# Substitutions in a nanobody against an acyl carrier protein

The binder covers a largely helical surface of an acyl carrier protein from Acidimicrobiia. The patch takes in a nonpolar stretch of helix near the N terminus, the acidic end of a later helix with its adjoining loop, and the point where a helix gives way to the C-terminal tail. The structures and binding effects described here come from computation, not experiment.

Target: MKTLTNEAANAIVVEAICAVAPDTANELAGIGLDQDVFQALELDSMDHVNVITRIWEETGIEIAERDYGRLRTLDSLTTFLISAMGSGSERPKSV

Starting nanobody: QVQLQESGGGLVQPGGSLRLSCAASGTTFSVGGLGWYRQAPGKERELVASILKSGIAFYAESVEGRFTISRDNVKNTLYLQMNSLKPEDTAMYYCRDFRSGSWGQGTQVTVSS

In silico complex, binder last:
């Protein structure tokens, strides 16, 4: 059973990639979740920035420049958004 | 810094309707995505509806078809229209501005006969 946050985050990521590179939609379904999606789709660094920018424009969720390099897979982008959009638990995590 | 204030909660019978409002002050929150969350006693806070800057909306399966999220960018206000309310919808409801990460104080919705 998936939560709305998981479904929304995935949809936002996929839509952003398809908006930047619409001719890649069929290939996107075959890309592994931990695979570098920009490399796999032969998208350059400008396309990567454009995808991140579109996510920010739609959500308002700021993506720090230090995180750009690690936000290159479907899993990493989705997980980042899930965390930002999650339940908002403010309790300290157990070690 | 944005401050959020929810209103419109209350006690309602099953099958009833309520409209929640979330007003922002201190700055505008109309430039990004917004969400309504709920937290029932003993449960984690969950996202029930969200709306992006473009107007694209997402709903939890448990509320789809019954709840409608909307925004009024002129009034700087987020709404949640809740129809066909069930006892399972009883919770504290919070709005959230995704840009700032800010939460409101919440408004209680109680669905009971």
């Amino acid at each position: 059973m998936k939560t709305l946050t998981n479904e929304a985050a995935n949809a936002i990521v996929v839509e952003a990639i398809c908006a930047v590179a619409p001719d890649t939609a069929n290939e996107l379904a075959g890309i592994g979740l931990d695979q570098d999606v920009f490399q796999a789709l032969e998208l350059d660094s400008m396309d990567h920035v454009n995808v991140i920018t579109r996510i920010w424009e739609e959500t308002g969720i700021e993506i720090a420049e230090r995180d750009y390099g690690r936000l290159r897979t479907l899993d990493s982008l989705t997980t980042f958004l899930i965390s930002a959009m999650g339940s908002g638990s403010e309790r300290p995590k157990s070690v | 810094q944005v401050q959020l204030q929810e209103s419109g909660g209350g006690l309602v019978q099953p099958g009833g309707s309520l409209r929640l409002s979330c007003a922002a002050s201190g700055t505008t929150f109309s430039v990004g995505g917004l969400g309504w969350y709920r937290q029932a006693p003993g449960k984690e806070r969950e996202l029930v509806a969200s709306i992006l800057k473009s107007g694209i909306a997402f709903y939890a399966e448990s509320v789809e078809g019954r709840f409608t999220i909307s925004r009024d960018n002129v009034k700087n206000t987020l709404y949640l229209q809740m129809n066909s309310l069930k006892p399972e919808d009883t919770a504290m409801y919070y709005c959230r501005d995704f840009r700032s990460g800010s939460w409101g104080q919440g408004t209680q919705v109680t669905v009971s006969s």

Numbering is sequential along each chain and follows no antibody scheme. Each variant is made from the running best, initially the starting nanobody, and compared with it.

## 1. Position 33

The first substitution is G to P at position 33, in CDR1, where the glycine backbone hydrogen bonds to the backbones of target E58 and T59. With proline in place, the binder is predicted to bind far more loosely, and it cannot be placed reliably on the target. Proline lacks an amide hydrogen and restricts the backbone, either of which could disrupt this pairing.

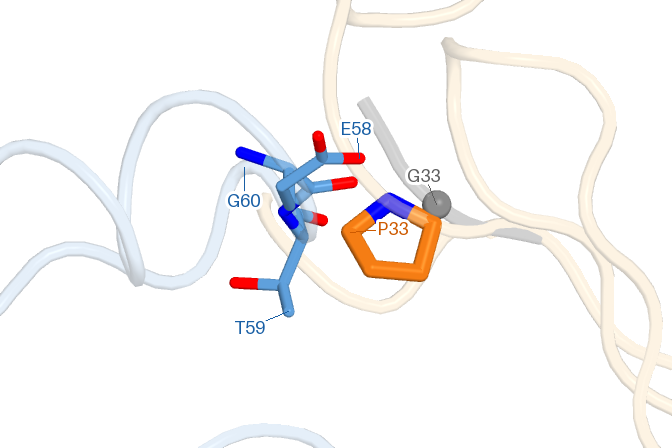
G to P at position 33 is overlaid on the earlier pose near target E58, T59 and G60, with old side chains gray, new ones orange and target residues blue. Only one of the repeated predictions is pictured each time, with dashes for its possible hydrogen bonds; the text counts only contacts that most of the models share.

## 2. Positions 52 and 98

This variant combines L to Y at position 52 and F to S at position 98. The leucine, in CDR2, rests against target I12 and E58, and the phenylalanine, in CDR3, against target I61 and M85. The variant greatly underperforms the running best in prediction, with no dependable binding geometry. Crowding by tyrosine or lost nonpolar contact at serine could be responsible.

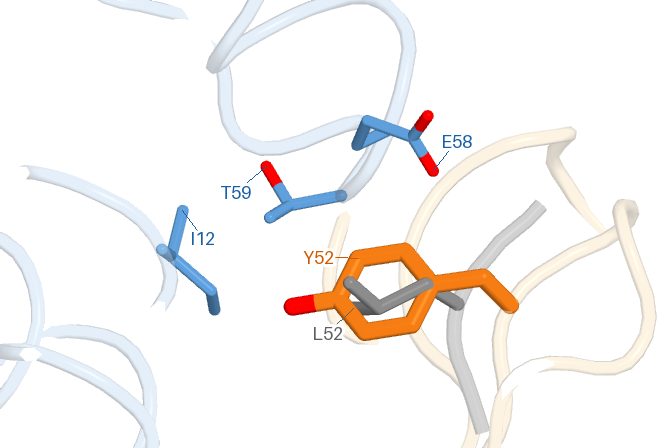
L to Y at position 52 is overlaid on the earlier pose near target I12, E58 and T59.

## 3. Positions 53, 56 and 101

The substitutions are K to R at position 53, I to T at position 56 and G to S at position 101. Only the lysine engages the target, lying against E58 and pairing with its backbone. The predicted call is better, and all three are carried forward.

Binder R53 keeps the backbone bond and also reaches target E57, while T56 stays clear and S101 grazes target P92. Elsewhere, binder R96 gains a hydrogen bond to the target M85 backbone, and binder L52 loses contact with target E58. Arginine plausibly suits this acidic patch, but its contribution is not isolated.

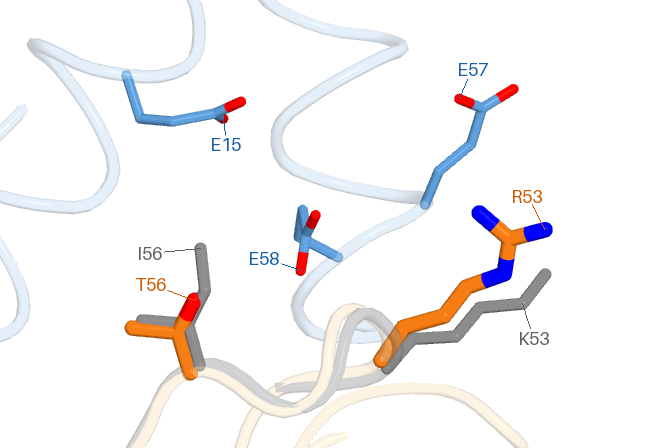
K to R at position 53 and I to T at position 56 are shown with target E15, E57 and E58.

## 4. Positions 59, 98 and 102

Here the changes are Y to L at position 59, F to G at position 98 and S to I at position 102. The tyrosine brushes target L4, the phenylalanine lies on target I61 and M85, and the serine has no lasting contact. Predicted affinity drops steeply, and the model finds no credible complex. Removing the side chain at 98 is the likeliest cause, since the other positions offer little contact to lose.

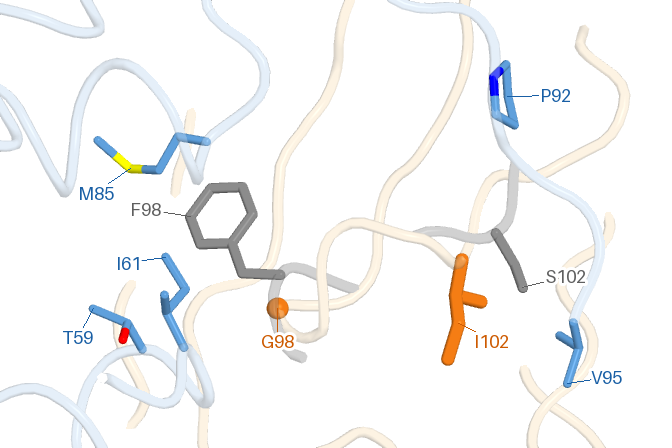
F to G at position 98 and S to I at position 102 are overlaid on the earlier pose with target T59, I61, M85, P92 and V95.

## 5. Position 33

G to L at position 33 adds a side chain where the backbone pairs with target E58 and T59. The substitution severely compromises predicted affinity and leaves the binder's placement uncertain. Leucine retains an amide hydrogen, so this result suggests a lack of room or a backbone shape that favors glycine.

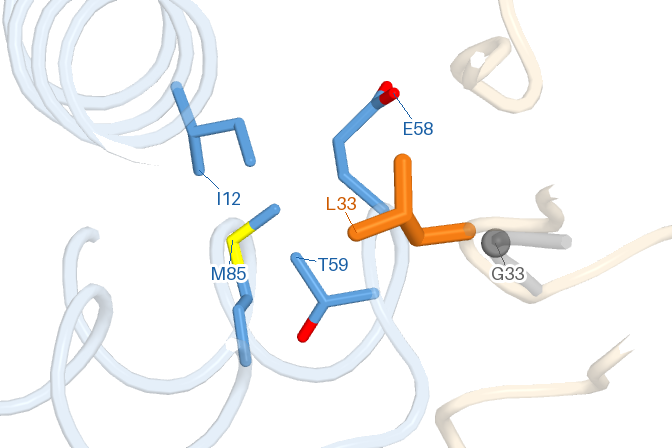
G to L at position 33 is shown with target I12, E58, T59 and M85.

## 6. Position 31

V to R at position 31 alters a CDR1 residue with no persistent target contact. With arginine in place, the binder is expected to bind about as before, and the running best stands. The arginine also finds no partner, which probably explains why its charge adds nothing.

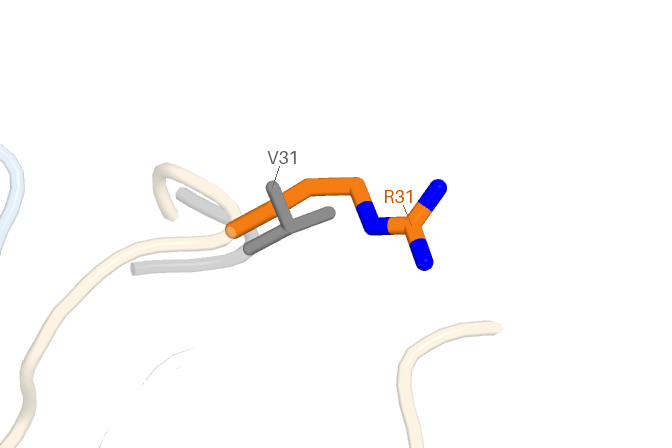
V to R at position 31 is shown with no target residue close enough to draw.

## 7. Positions 54 and 98

S to Y at position 54 accompanies F to Q at position 98. The serine hydrogen bonds to target E58 through both backbone and side chain, and the phenylalanine covers target I61 and M85. The modelled variant falls far short of the running best and has no well-defined position on the target. Either a bulky ring at a close polar contact or a polar amide on a nonpolar patch could explain this.

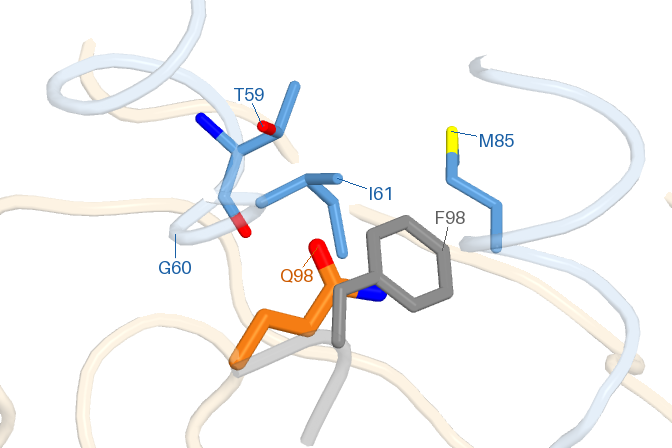
F to Q at position 98 is shown with target T59, G60, I61 and M85.

## 8. Position 58

F to I at position 58 replaces a CDR2 ring that lies across target L4, A8 and A11. The predicted call is worse. Isoleucine reaches L4 and A8 but not A11, and the binder shifts. Binder Y37, L52 and F98 gain contacts, but hydrogen bonds from binder G33 to target E58 and from binder R96 to target M85 are lost. The broad ring seems to help position the whole interface.

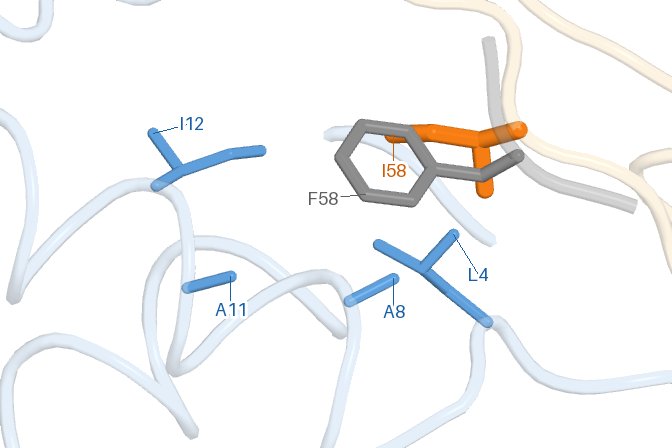
F to I at position 58 is shown with target L4, A8, A11 and I12.

## 9. Positions 32, 33 and 53

The substitutions are G to N at position 32, G to N at position 33 and R to N at position 53. Binder G32 skims target E57 through G60, G33 pairs with the target backbone, and R53 lies along target E57 and E58. Computed affinity falls sharply, and no trustworthy complex emerges. Losing G33 may suffice, given variants 1 and 5.

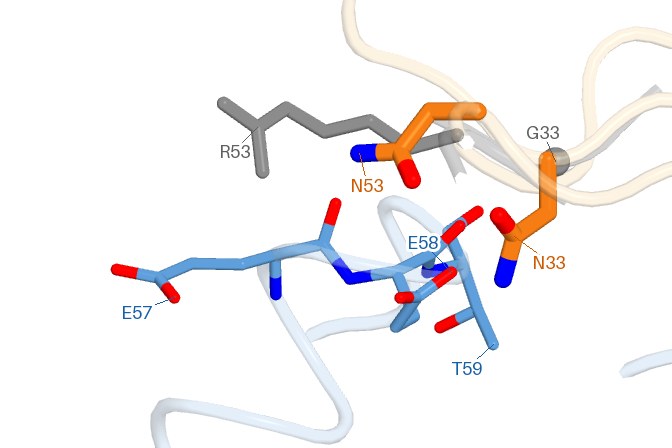
G to N at position 33 and R to N at position 53 are overlaid on the earlier pose near target E57, E58 and T59.

## 10. Position 54

S to H at position 54 changes the serine whose backbone and side chain both bond to target E58. The substitution greatly weakens predicted binding. Histidine still hydrogen bonds to E58, but the backbone bond disappears. Binder F58 also loses target L4, while binder W103 gains target G88. A small residue probably lets this loop approach the glutamate more closely.

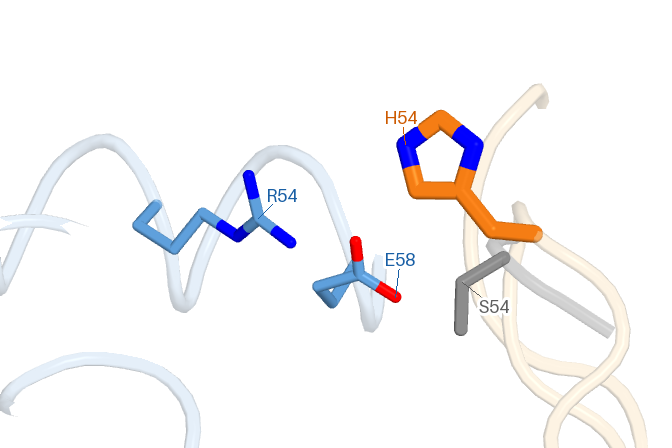
S to H at position 54 is shown with target R54 and E58.

## 11. Position 57

A to T at position 57 affects a CDR2 residue that does not consistently touch the target. With threonine in place, the binder is predicted to bind more tightly, and this variant becomes the running best. Threonine makes no lasting contact either, so the contacts do not explain the gain.

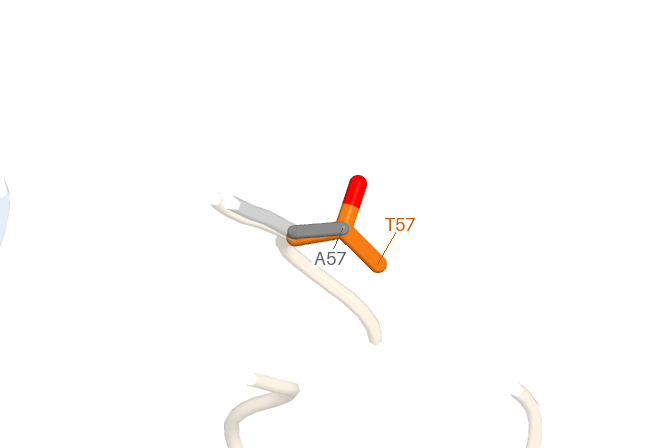
A to T at position 57 is shown with no target residue close enough to draw.

## 12. Positions 32, 33 and 59

This variant has G to L at position 32, G to S at position 33 and Y to F at position 59. Binder G32 and Y59 touch the target only lightly, whereas G33 bonds to target E58 and T59. In prediction it performs far below the running best, and its docking is unresolved. Even serine may be unsuitable at 33, though the neighboring leucine could also interfere.

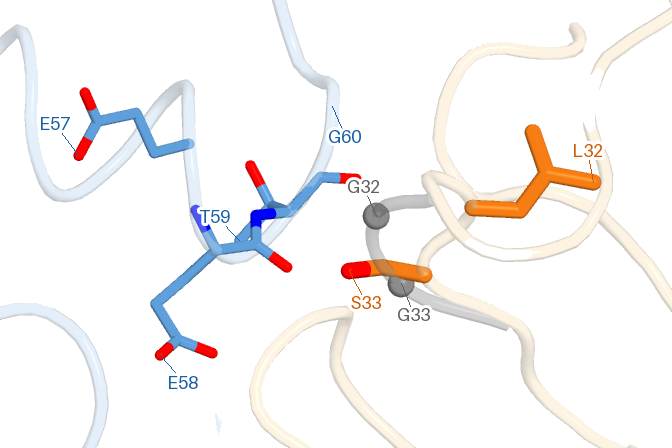
G to S at position 33 and G to L at position 32 are overlaid on the earlier pose near target E57, E58, T59 and G60.

## 13. Positions 33, 52 and 99

The changes are G to V at position 33, L to I at position 52 and R to Y at position 99. The glycine pairs with the target backbone, the leucine meets target I12 and E58, and the arginine grazes target G60. The predicted call is much worse, with no reliable arrangement of the two chains. Replacing G33 is again the leading suspect, so little can be concluded about the other substitutions.

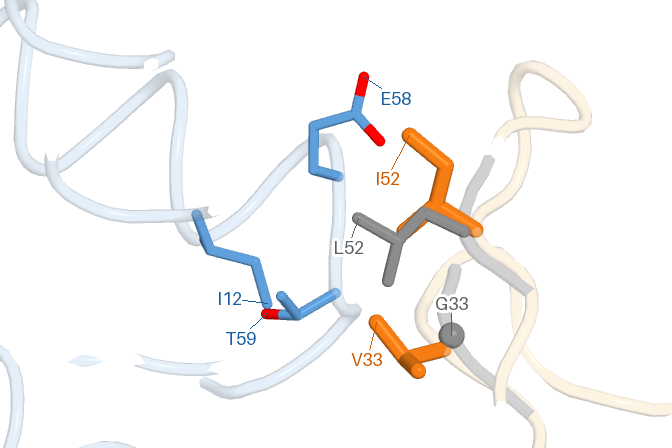
G to V at position 33 and L to I at position 52 are overlaid on the earlier pose near target I12, E58 and T59.

## 14. Positions 58 and 101

F to L at position 58 is paired with S to N at position 101. The phenylalanine now spans target L4, A8, A11 and I12, while the serine has no stable contact. Predicted affinity declines steeply.

Leucine retains only A8, and asparagine brushes target E90. The binder moves, bringing its F98 onto target T59 and its R99 onto target W56, but losing the same hydrogen bonds as variant 8. Poor coverage of the target helix is the likely cause.

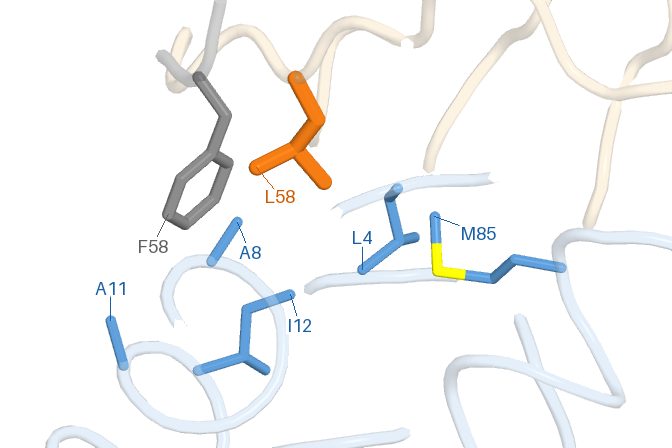
F to L at position 58 is shown with target L4, A8, A11, I12 and M85.

## 15. Positions 31, 58 and 101

This variant combines V to T at position 31, F to I at position 58 and S to N at position 101. Only the phenylalanine has steady contacts, along the target's N-terminal helix. The combination reduces predicted affinity.

Isoleucine holds only target A8, while the threonine grazes target E57 and the asparagine target R91 and P92. The binder slides much as in variant 14, and its L47 also leaves target L4. The resemblance to variant 8 points to the missing ring.

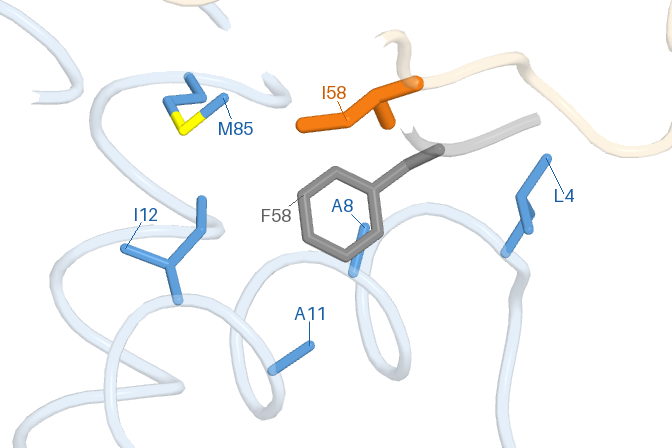
F to I at position 58 is shown with target L4, A8, A11, I12 and M85.

## 16. Positions 50 and 98

S to M at position 50 accompanies F to L at position 98. The serine has no regular target partner, and the phenylalanine rests on target I61 and M85. With both substitutions, the binder is predicted to bind more tightly, and both are carried forward.

Leucine preserves the contacts with I61 and M85, and the new methionine also meets target M85. Fuller nonpolar enclosure of that residue may explain the gain, although neither substitution is tested alone.

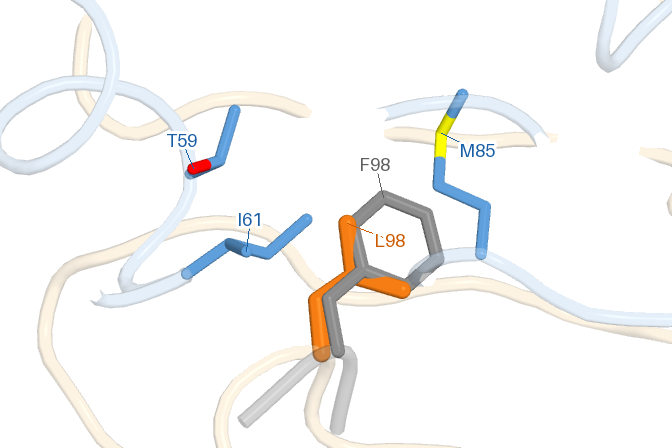
F to L at position 98 is shown with target T59, I61 and M85.

## 17. Position 28

T to D at position 28 changes a CDR1 residue outside the interface. The modelled variant performs like the running best and is not retained. Aspartate also stays away from the target, so its charge probably matters little.

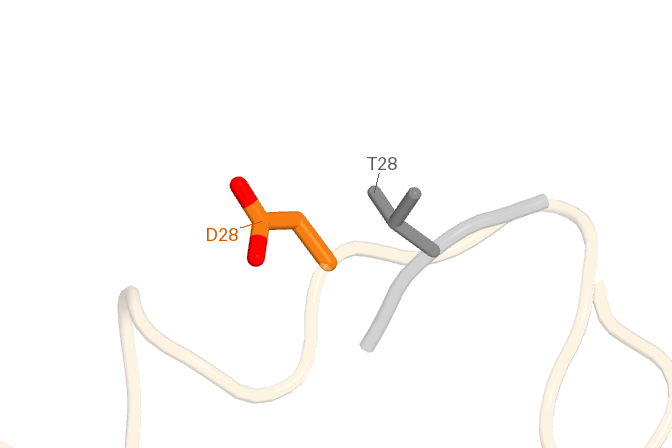
T to D at position 28 is shown with no target residue close enough to draw.

## 18. Positions 33, 59 and 98

The substitutions are G to L at position 33, Y to I at position 59 and L to F at position 98. The glycine bonds to target E58 and T59, the tyrosine brushes target L4, and the leucine contacts target I61 and M85. The predicted call is much worse.

Binder L33 keeps the T59 bond and presses against target T59 and M85, but loses the E58 bond. Binder I59 still grazes target L4, and F98 retains only target M85. The binder is displaced, and its Y37 and R96 lose hydrogen bonds to target M85 and A84, respectively. The added side chain at 33 appears to cost more in fit than it returns in contact.

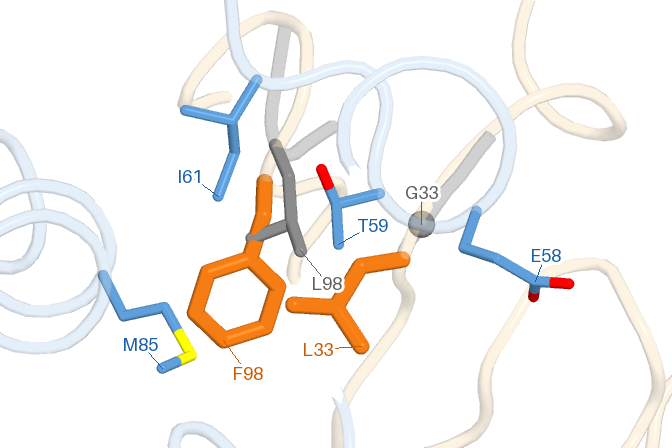
G to L at position 33 and L to F at position 98 are shown with target E58, T59, I61 and M85.

## 19. Positions 33, 52 and 58

This variant has G to N at position 33, L to H at position 52 and F to N at position 58. These positions supply the backbone pairing, the contact with target I12 and E58, and the cover over target L4, A8 and A11. Expected affinity plunges, and the model settles on no convincing complex. Polar replacements at 52 and 58 probably compound the loss of glycine.

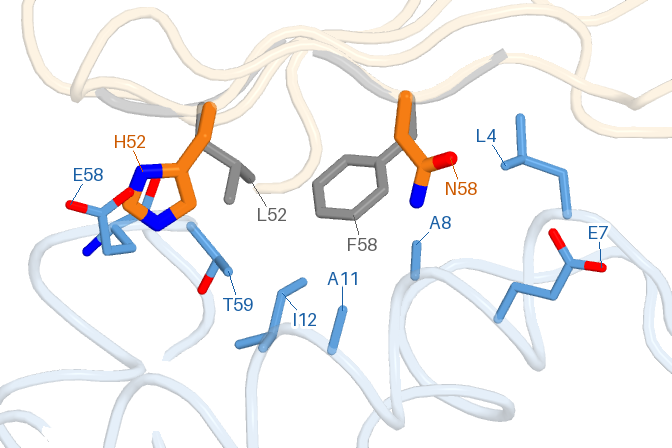
F to N at position 58 and L to H at position 52 are overlaid on the earlier pose with target L4, E7, A8, A11, I12, E58 and T59.

## The resulting design

Variant 16 is the best overall, with a confidently modelled interface and much stronger predicted binding than the start. It differs from the starting nanobody by carrying M50, R53, T56, T57, L98 and S101.

Final sequence: QVQLQESGGGLVQPGGSLRLSCAASGTTFSVGGLGWYRQAPGKERELVAMILRSGTTFYAESVEGRFTISRDNVKNTLYLQMNSLKPEDTAMYYCRDLRSSSWGQGTQVTVSS

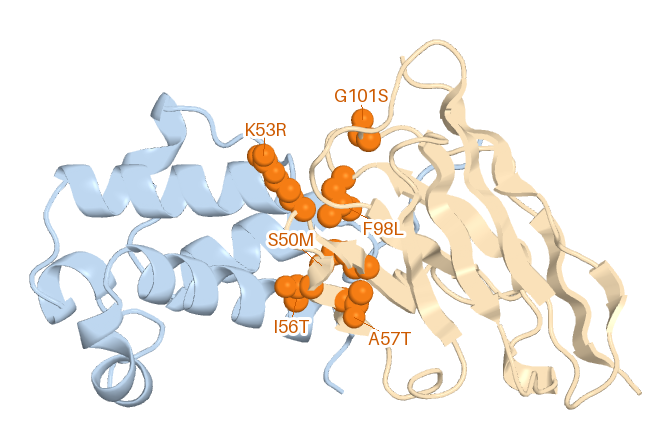
The final complex shows the target in pale blue, the binder in pale orange and side chains that differ from the start as orange spheres.

## What the target wants from a binder

The predictions favor a close backbone approach to target E58 and T59, with glycine at binder position 33, a small hydrogen-bonding serine at 54 and a long basic side chain at 53. On the N-terminal helix, they favor an aromatic ring at binder position 58, supported by L52 against target I12 and by framework L47 and A60 against target L4.

Around target I61 and M85, the favored side chains are nonpolar, best represented by binder L98 together with M50. Binder Y37, R96 and R45 add hydrogen bonds around target A84, M85 and S87. Threonine at binder position 57 is favored without an evident contact, while the charges tried at 28 and 31 make no appreciable difference.

The predictions argue against replacing G33, enlarging S54 or removing the ring at 58. Tiny or polar residues at 98 and replacements for L52 also appear risky, although they are tested only alongside other substitutions.